# Editing a Minibinder Against Archaeal Ribosomal Protein L5

The target is large subunit ribosomal protein L5 from Archaea.

Target sequence: MVNKMRELRIEKITLNMCFGNEQEKIDKGMILLERITGSKPVKTRAKKRIPNWNIRPGLPIGCKVTLRGKRADDVLKRLIVAKDKKFDSSNFDGFGNMNFGLREYIDIPEVKYDPDLGILGLQVCVTFERAGFRIKKRRLRKANLSKGHCISKQEVTSFVENKYKVEVIAE

Starting binder: SERRRMRRLLNFFRNQFRNFREYFRENPEVKKIFEELMERFEREIEENPEYFEPYLTDDPSDYFEAFMAFMVLVMEEYERRRRQ

In silico complex, binder last:
Amino acid sequence: MVNKMRELRIEKITLNMCFGNEQEKIDKGMILLERITGSKPVKTRAKKRIPNWNIRPGLPIGCKVTLRGKRADDVLKRLIVAKDKKFDSSNFDGFGNMNFGLREYIDIPEVKYDPDLGILGLQVCVTFERAGFRIKKRRLRKANLSKGHCISKQEVTSFVENKYKVEVIAE
Amino acid sequence: SERRRMRRLLNFFRNQFRNFREYFRENPEVKKIFEELMERFEREIEENPEYFEPYLTDDPSDYFEAFMAFMVLVMEEYERRRRQ
């Protein structure tokens, strides 16, 4: 019997684009993210909490969209194809996340000729979870996340290799 | 702890620098400025970690928001040097 409460699944995927000081390009990035995902993105704005970073508060600096559930899985599959299904161990951290960037066109027919991905390209962050982890998230949490919820780098790597048929090499 | 999360944020910045290594290779002046400002950031977070507390979470998207703000600083300095 497989223990379904310990199986990994996608909690969320977040797509980000950074435009640096080219704020006028953010609206085009918003359109691109919506075409990629079918969901309305939001602008990312500078926070005021870093005093030595002389950045005007609320300055739009990029855009992002967060996806969950089936849509997250579907979008991730397409983005993995855009990476030619090849990753390395640095794309995975020890905390249940997979991170990668795309600097080239995403093969999406409706957006093939509108490729402005900002100054760094498209940043993708995938967060994984266990089924039991959601139950514990409903409890009040202050500062301490339980170490028993840790998802090892090796476990995420194996899960992604098996589920999405990708190649992961040492960096 | 706060010190562990500070190191995670710093490591995140270094990983993003690596993830976008082709961009920085193609843009060596930006790379140089990034490296200079990164040294300053490392001192700032060590001396005043409370300034970065809103980003010190378990969610990497918060780290990337800090990184995007940092890239604004990098690109503003790049434009300033280019126009001199």
């Amino acid at each position: 019997m497989v223990n379904k409460m310990r199986e990994l699944r996608i909690e969320k995927i977040t797509l980000n684009m950074c435009f640096g000081n080219e704020q006028e390009k953010i609206d085009k990035g918003m359109i691109l993210l919506e075409r990629i995902t079918g969901s309305k993105p939001v602008k990312t704005r500078a926070k005021k909490r870093i005093p030595n970073w002389n950045i005007r508060p609320g300055l739009p600096i990029g855009c992002k969209v967060t996806l969950r559930g089936k849509r997250a899985d579907d979008v991730l599959k397409r983005l993995i194809v855009a990476k030619d299904k090849k990753f390395d161990s640095s794309n995975f951290d020890g905390f249940g996340n997979m991170n990668f960037g795309l600097r080239e066109y995403i093969d999406i027919p409706e957006v093939k000729y509108d490729p402005d991905l900002g100054i760094l390209g498209l940043q993708v962050c995938v967060t994984f979870e266990r089924a039991g982890f959601r139950i514990k998230k409903r409890r009040l949490r202050k500062a301490n996340l339980s170490k028993g919820h840790c998802i090892s780098k090796q476990e995420v790597t194996s899960f992604v290799e098996n589920k999405y048929k990708v190649e992961v090499i040492a960096e | 702890s706060e010190r562990r999360r500070m190191r995670r944020l710093l490591n995140f910045f270094r990983n993003q620098f690596r993830n976008f290594r082709e961009y920085f290779r193609e843009n060596p002046e930006v790379k140089k400025i990034f490296e200079e400002l990164m040294e300053r950031f490392e001192r700032e977070i060590e001396e005043n970690p409370e300034y970065f507390e809103p980003y010190l979470t378990d969610d990497p998207s918060d780290y990337f928001e800090a990184f995007m703000a940092f890239m604004v600083l990098v690109m503003e300095e790049y434009e300033r040097r280019r126009r001199q």

All structures and binding effects here are computed; none are measured.

## 1. Asn19Phe/Glu79Thr

Q: Binder Asn19, in helix 1, grazes target Asn91, and binder Glu79, in helix 4, grazes target Asn21. Is Asn19Phe/Glu79Thr predicted to bind more strongly, more weakly or the same?

A: Much more strongly, and it becomes the incumbent. Phe19 lies against target Ser90, Asn91, Asn99 and Phe100, while Thr79 hydrogen-bonds to Asn21. The ring probably fills underused space, though either edit could drive the gain.

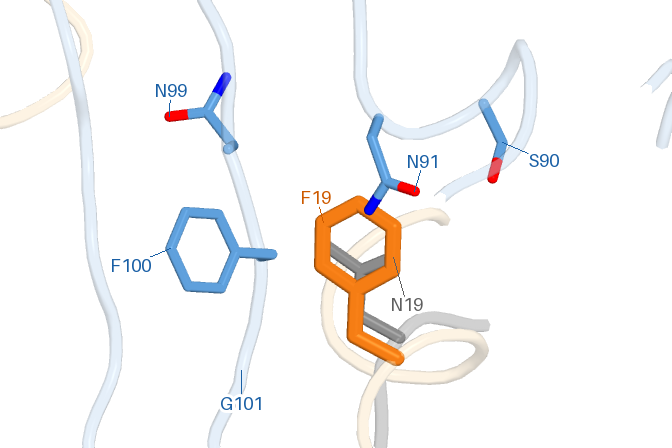
Asn19Phe near Ser90, Asn91, Asn99 and Phe100, with the old side chain gray, the new one orange and target residues blue. Throughout, dashed lines are the polar contacts of just the one model drawn; the text follows the consensus of the predictions, so the two can differ.

## 2. Phe20Tyr/Ser61Arg

Q: Phe20 rests on target Gly101, Leu120 and Gln123; Ser61, in helix 4, skims target Lys12 and Thr14. Should Phe20Tyr/Ser61Arg bind more tightly or loosely than the incumbent?

A: Neither; predicted binding is similar, so the incumbent stays. Tyr20 keeps Leu120 and hydrogen-bonds to Gln123. Arg61 adds hydrogen bonds, but its positive charge sits near Lys12, which loses its salt bridge to binder Asp59. These effects may cancel.

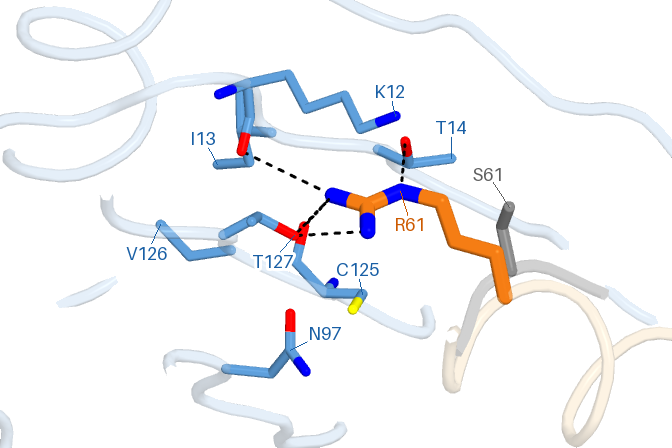
Ser61Arg near target Lys12, Thr14, Cys125 and Thr127.

## 3. Tyr51Gln/Phe70Leu

Q: Tyr51, in helix 3, touches target Pro51, and Phe70, in helix 4, touches target Trp53. Does Tyr51Gln/Phe70Leu impair binding?

A: Yes, predicted binding suffers badly. Both replacements keep those partners, and Gln51 adds target Ile50, but binder Phe20 and Tyr23 lose target Leu120. Removing the rings may disturb how the binder sits.

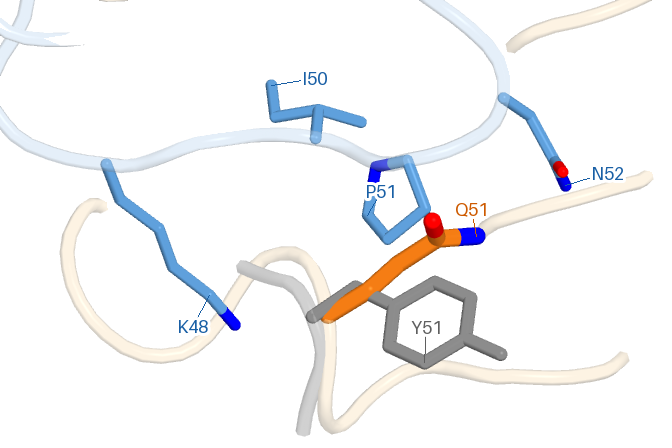
Tyr51Gln near target Ile50 and Pro51.

## 4. Arg18His/Glu26Lys

Q: In helix 1, Arg18 and Glu26 form salt bridges with target Glu171 and Arg103, respectively. Does Arg18His/Glu26Lys make the binder less sticky?

A: No, it is predicted to be about equally sticky, and the incumbent stays. Neither new residue holds a steady contact, suggesting these bridges contribute little, perhaps because water competes for them.

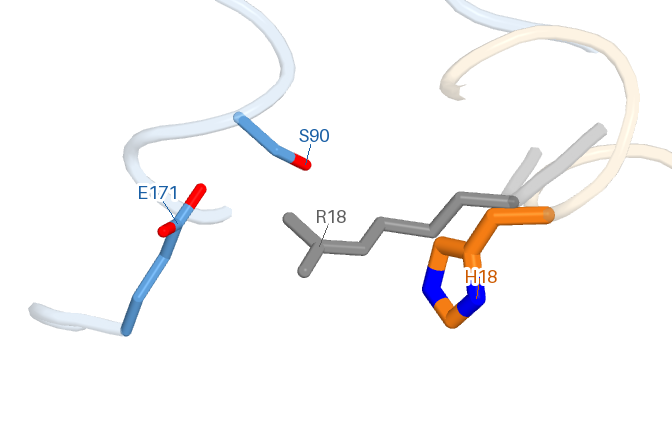
Arg18His near target Ser90 and Glu171.

## 5. Phe19Met/Glu44Thr

Q: Phe19 covers the target's Ser90 to Phe100 patch, and Glu44, in helix 2, hydrogen-bonds to target Trp53. Is Phe19Met/Glu44Thr stronger, weaker or unchanged?

A: Much weaker, by prediction. Met19 keeps Asn99 and Phe100 but loses Ser90 and Asn91, and short Thr44 only brushes target Asn52. Both the lost ring and the lost hydrogen bond could matter.

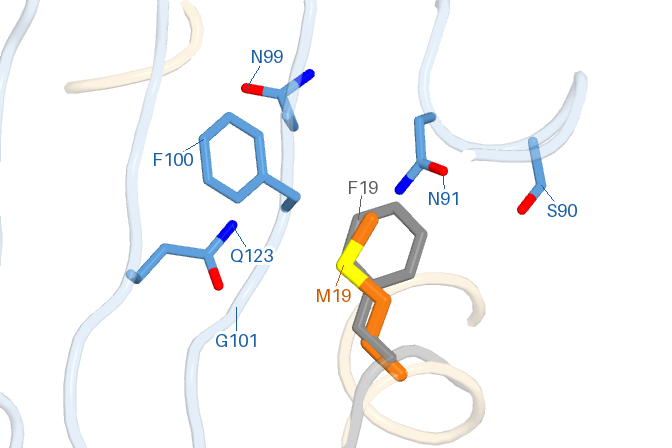
Phe19Met near target Ser90, Asn91, Asn99 and Phe100.

## 6. Gln16His/Glu65Arg

Q: Gln16 grazes target Gln123, while Glu65, in helix 4, touches target Thr44 and pairs with Lys47. Would Gln16His/Glu65Arg bind more tightly or loosely?

A: Far more loosely in the model, although His16 hydrogen-bonds to Gln123. Arg65 reaches the backbone of target Arg45 but puts positive charge beside Lys47 and Lys64. Trading attraction for repulsion is the likely cost.

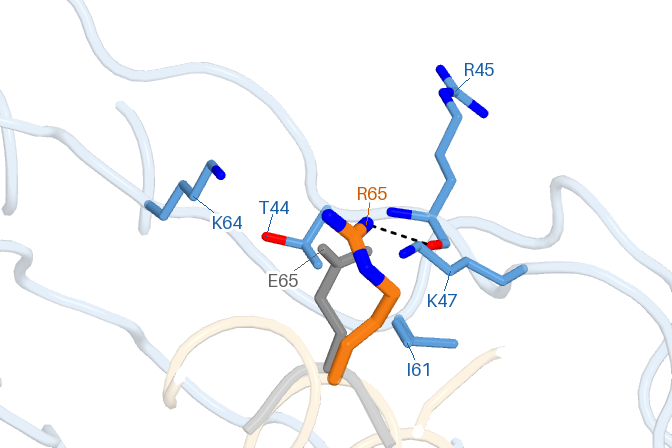
Glu65Arg near target Thr44, Arg45, Lys47 and Lys64.

## 7. Phe20Met/Tyr23Phe

Q: Phe20 and Tyr23 share target Leu120, and Tyr23 also touches Ile119. Does Phe20Met/Tyr23Phe impair binding?

A: Yes, the predicted loss is large. Met20 hardly reaches Leu120, and Phe23 only skims Ile119. Helix 1 seems to lose its grip on this hydrophobic patch.

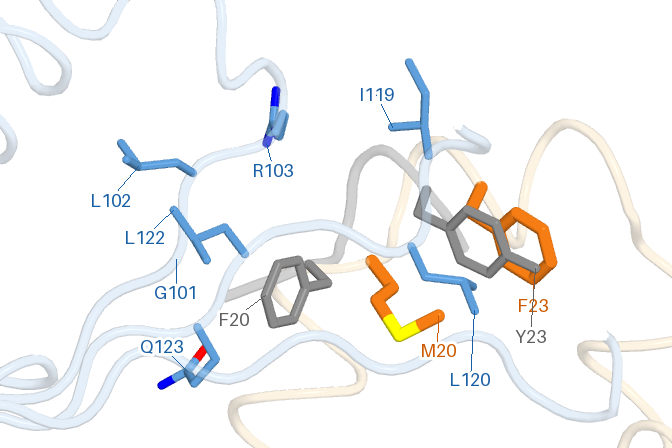
Phe20Met/Tyr23Phe near target Gly101, Ile119, Leu120 and Gln123.

## 8. Leu73Ile/Met75Val

Q: In helix 4, Leu73 touches target Trp53 and Ile55, while Met75 packs against target Asn21 with a backbone hydrogen bond. Is Leu73Ile/Met75Val less sticky?

A: Yes, it is predicted to be far less sticky. Ile73 keeps both partners, but Val75 has none, and binder Phe20, Tyr23 and Phe67 lose target Leu120. Valine may be too short, and both β-branched replacements may strain the helix.

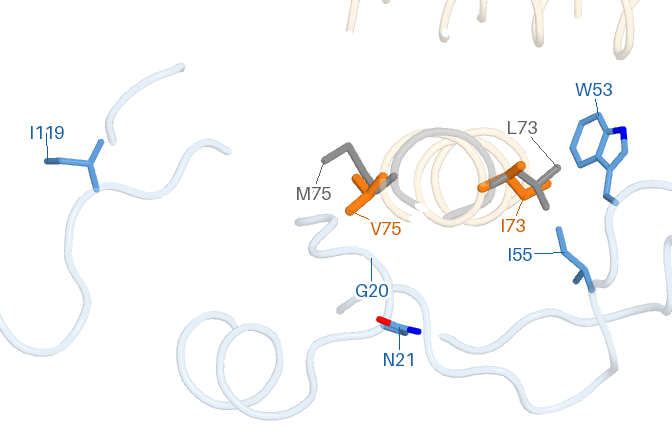
Leu73Ile/Met75Val near target Asn21, Trp53 and Ile55.

## 9. Glu65His/Met75Tyr

Q: Glu65 pairs with target Lys47, and Met75 lies on target Asn21. Does Glu65His/Met75Tyr count as stronger, weaker or unchanged?

A: Its computed binding is much weaker. His65 loses the salt bridge, and Tyr75 trades Asn21 for a hydrogen bond to target Glu22. As with Arg65, the missing negative charge is a suspect, though the tyrosine may share the blame.

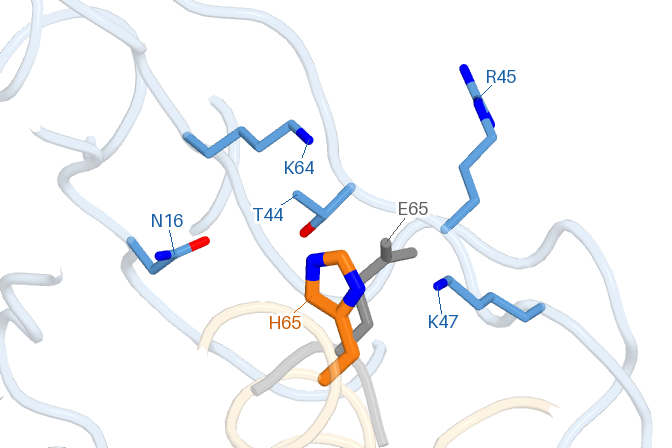
Glu65His near target Thr44, Lys47 and Lys64.

## 10. Phe13Ala/Phe19Tyr

Q: Phe13, in helix 1, touches target Trp53, and Phe19 spans target Ser90, Asn91, Asn99 and Phe100. Would Phe13Ala/Phe19Tyr hold more tightly or loosely?

A: Far more loosely, the model predicts. Ala13 loses contact, while Tyr19 leaves Ser90 and Asn91 and picks up target Gln123. The hydroxyl may displace the ring, and alanine may leave a gap beside Trp53.

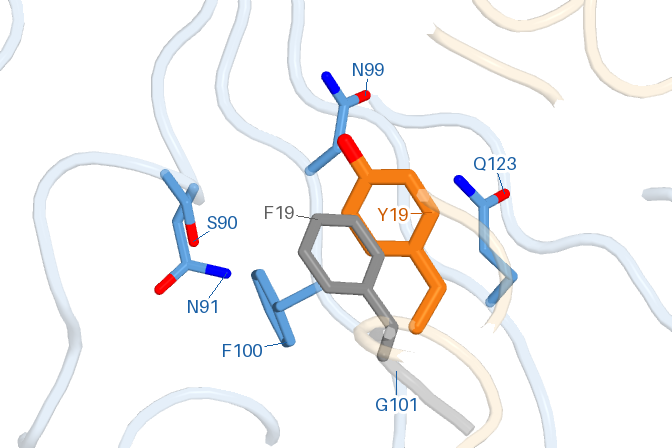
Phe19Tyr near target Ser90, Asn91, Asn99, Phe100 and Gln123.

## 11. Phe20Gln/Glu76Gln

Q: Phe20 contacts target Gly101, Leu120 and Gln123, and Glu76, in helix 4, rests on target Asn21. Does Phe20Gln/Glu76Gln impair binding?

A: Yes, predicted binding drops. Gln20 hydrogen-bonds to the Leu120 backbone but loses Gly101 and Gln123, while Gln76 only brushes target Asn21 and Asn54. Alongside the tyrosine and methionine mutants, this suggests position 20 prefers a ring.

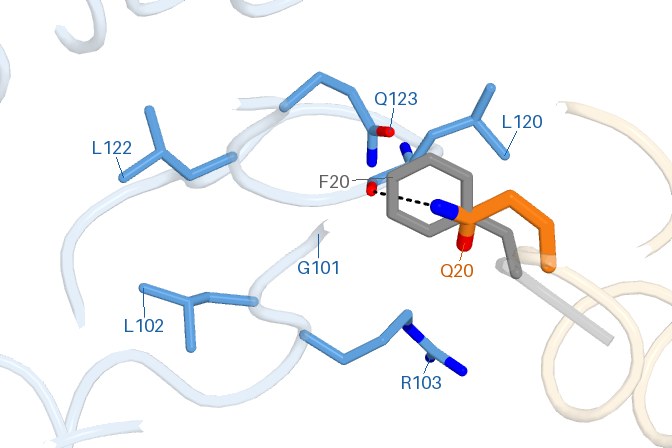
Phe20Gln near target Gly101, Leu120 and Gln123.

## 12. Arg21Gln/Leu73Ala

Q: Binder Arg21 has no steady partner, while Leu73 touches target Trp53 and Ile55. Is Arg21Gln/Leu73Ala less sticky?

A: No, it is expected to stick about equally, so the incumbent stays. Gln21 remains unengaged, and Ala73 keeps only Trp53. Bulk at 73 appears dispensable, so the Ile73 mutant's trouble more likely came from branching or from Val75.

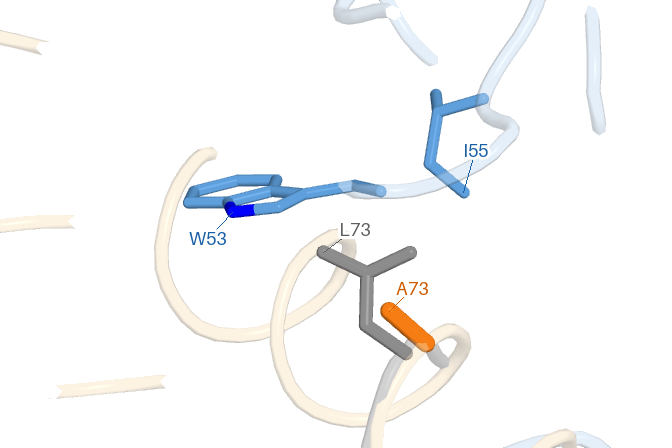
Leu73Ala near target Trp53 and Ile55.

## 13. Tyr51Val/Phe52Trp

Q: In helix 3, Tyr51 touches target Pro51, and Phe52 touches target Ile50 and Trp53. Is Tyr51Val/Phe52Trp stronger, weaker or unchanged?

A: It is predicted to be much weaker. Both new residues contact only Ile50, which binder Tyr55 loses. The original rings probably fit this target loop better.

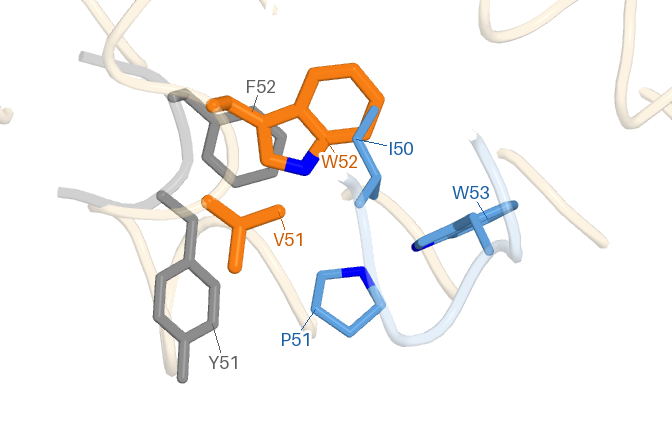
Tyr51Val/Phe52Trp near target Ile50, Pro51 and Trp53.

## 14. Ser61Val/Glu76Arg

Q: Ser61 skims target Lys12 and Thr14, and Glu76 rests on target Asn21. Would Ser61Val/Glu76Arg bind more tightly or loosely?

A: More tightly, by prediction, and it becomes the incumbent. Val61 packs against target Thr14 and Cys125 without bringing charge near Lys12, as arginine did. Arg76 hydrogen-bonds to the backbone of target Asn54. Either could explain the gain.

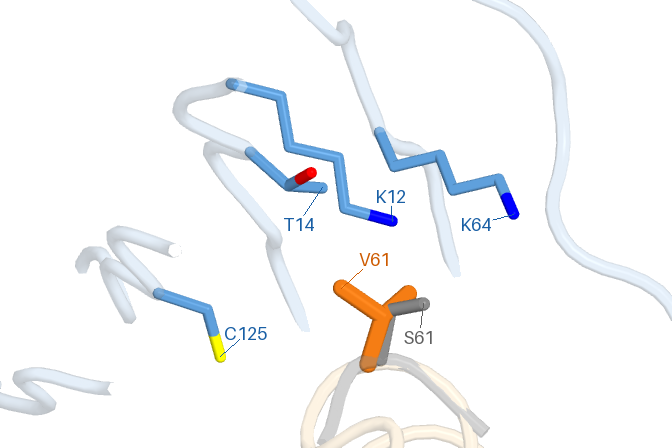
Ser61Val near target Lys12, Thr14 and Cys125.

## 15. Arg8Phe/Tyr23Glu

Q: In helix 1, Arg8 pairs with target Asp93 and touches Phe95, while Tyr23 contacts target Arg103, Ile119 and Leu120. Does Arg8Phe/Tyr23Glu impair binding?

A: Yes, modelled binding weakens. Phe8 touches Asp93 but cannot form a salt bridge, Glu23 finds no partner, and binder Phe19 slips off target Ser90, Asn91 and Asn99. Helix 1 may shift as its anchors go.

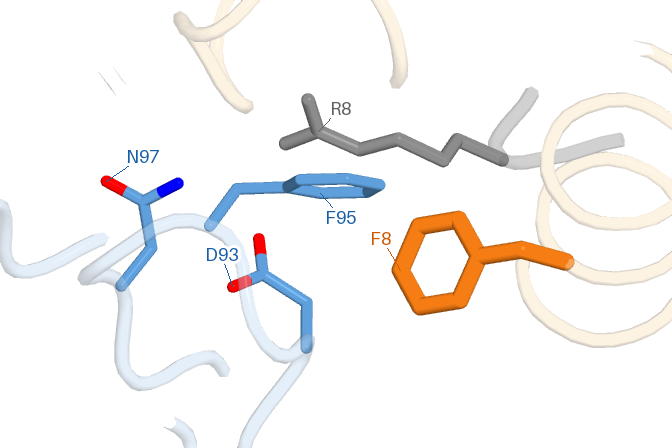
Arg8Phe near target Asp93 and Phe95.

## What this target wants

The best design is mutant 14, which carries Asn19Phe/Ser61Val/Glu76Arg/Glu79Thr and is predicted to bind far better than the start.

Final binder: SERRRMRRLLNFFRNQFRFFREYFRENPEVKKIFEELMERFEREIEENPEYFEPYLTDDPVDYFEAFMAFMVLVMREYTRRRRQ

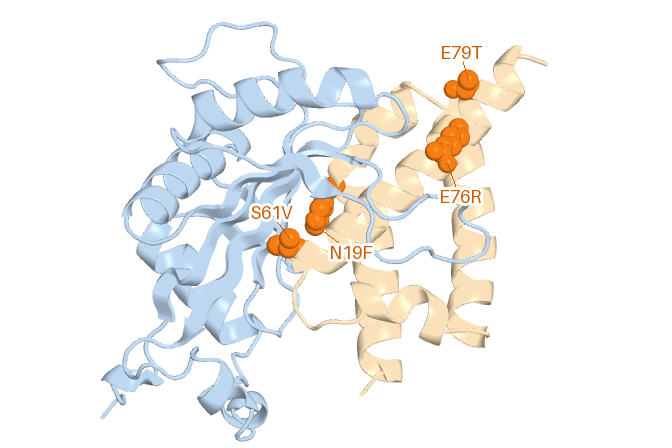
The final complex, with the target pale blue, the binder pale orange and side chains that differ from the start as orange spheres.

Edits came in pairs, so single-position preferences are inferences. In helix 1, the predictions favor phenylalanine at 19 against target Asn99 and Phe100, and an aromatic at 20 with tyrosine at 23 over target Leu120. Around target Ile50, Pro51 and Trp53, they favor keeping binder Phe13, Tyr51, Phe52 and Phe70.

In helix 4, they favor a small nonpolar residue at 61, glutamate at 65 facing the target's lysines, and methionine at 75, with hydrogen bonds from Arg76 and Thr79. Binder Phe64, Met68 and Val72 also pack into the interface but were never varied. Positions 18, 21 and 26 look tolerant, and 73 accepts alanine.

The predictions argue against removing the interface rings, placing positive charge beside target Lys47 and Lys64, or loosening the packing on target Leu120.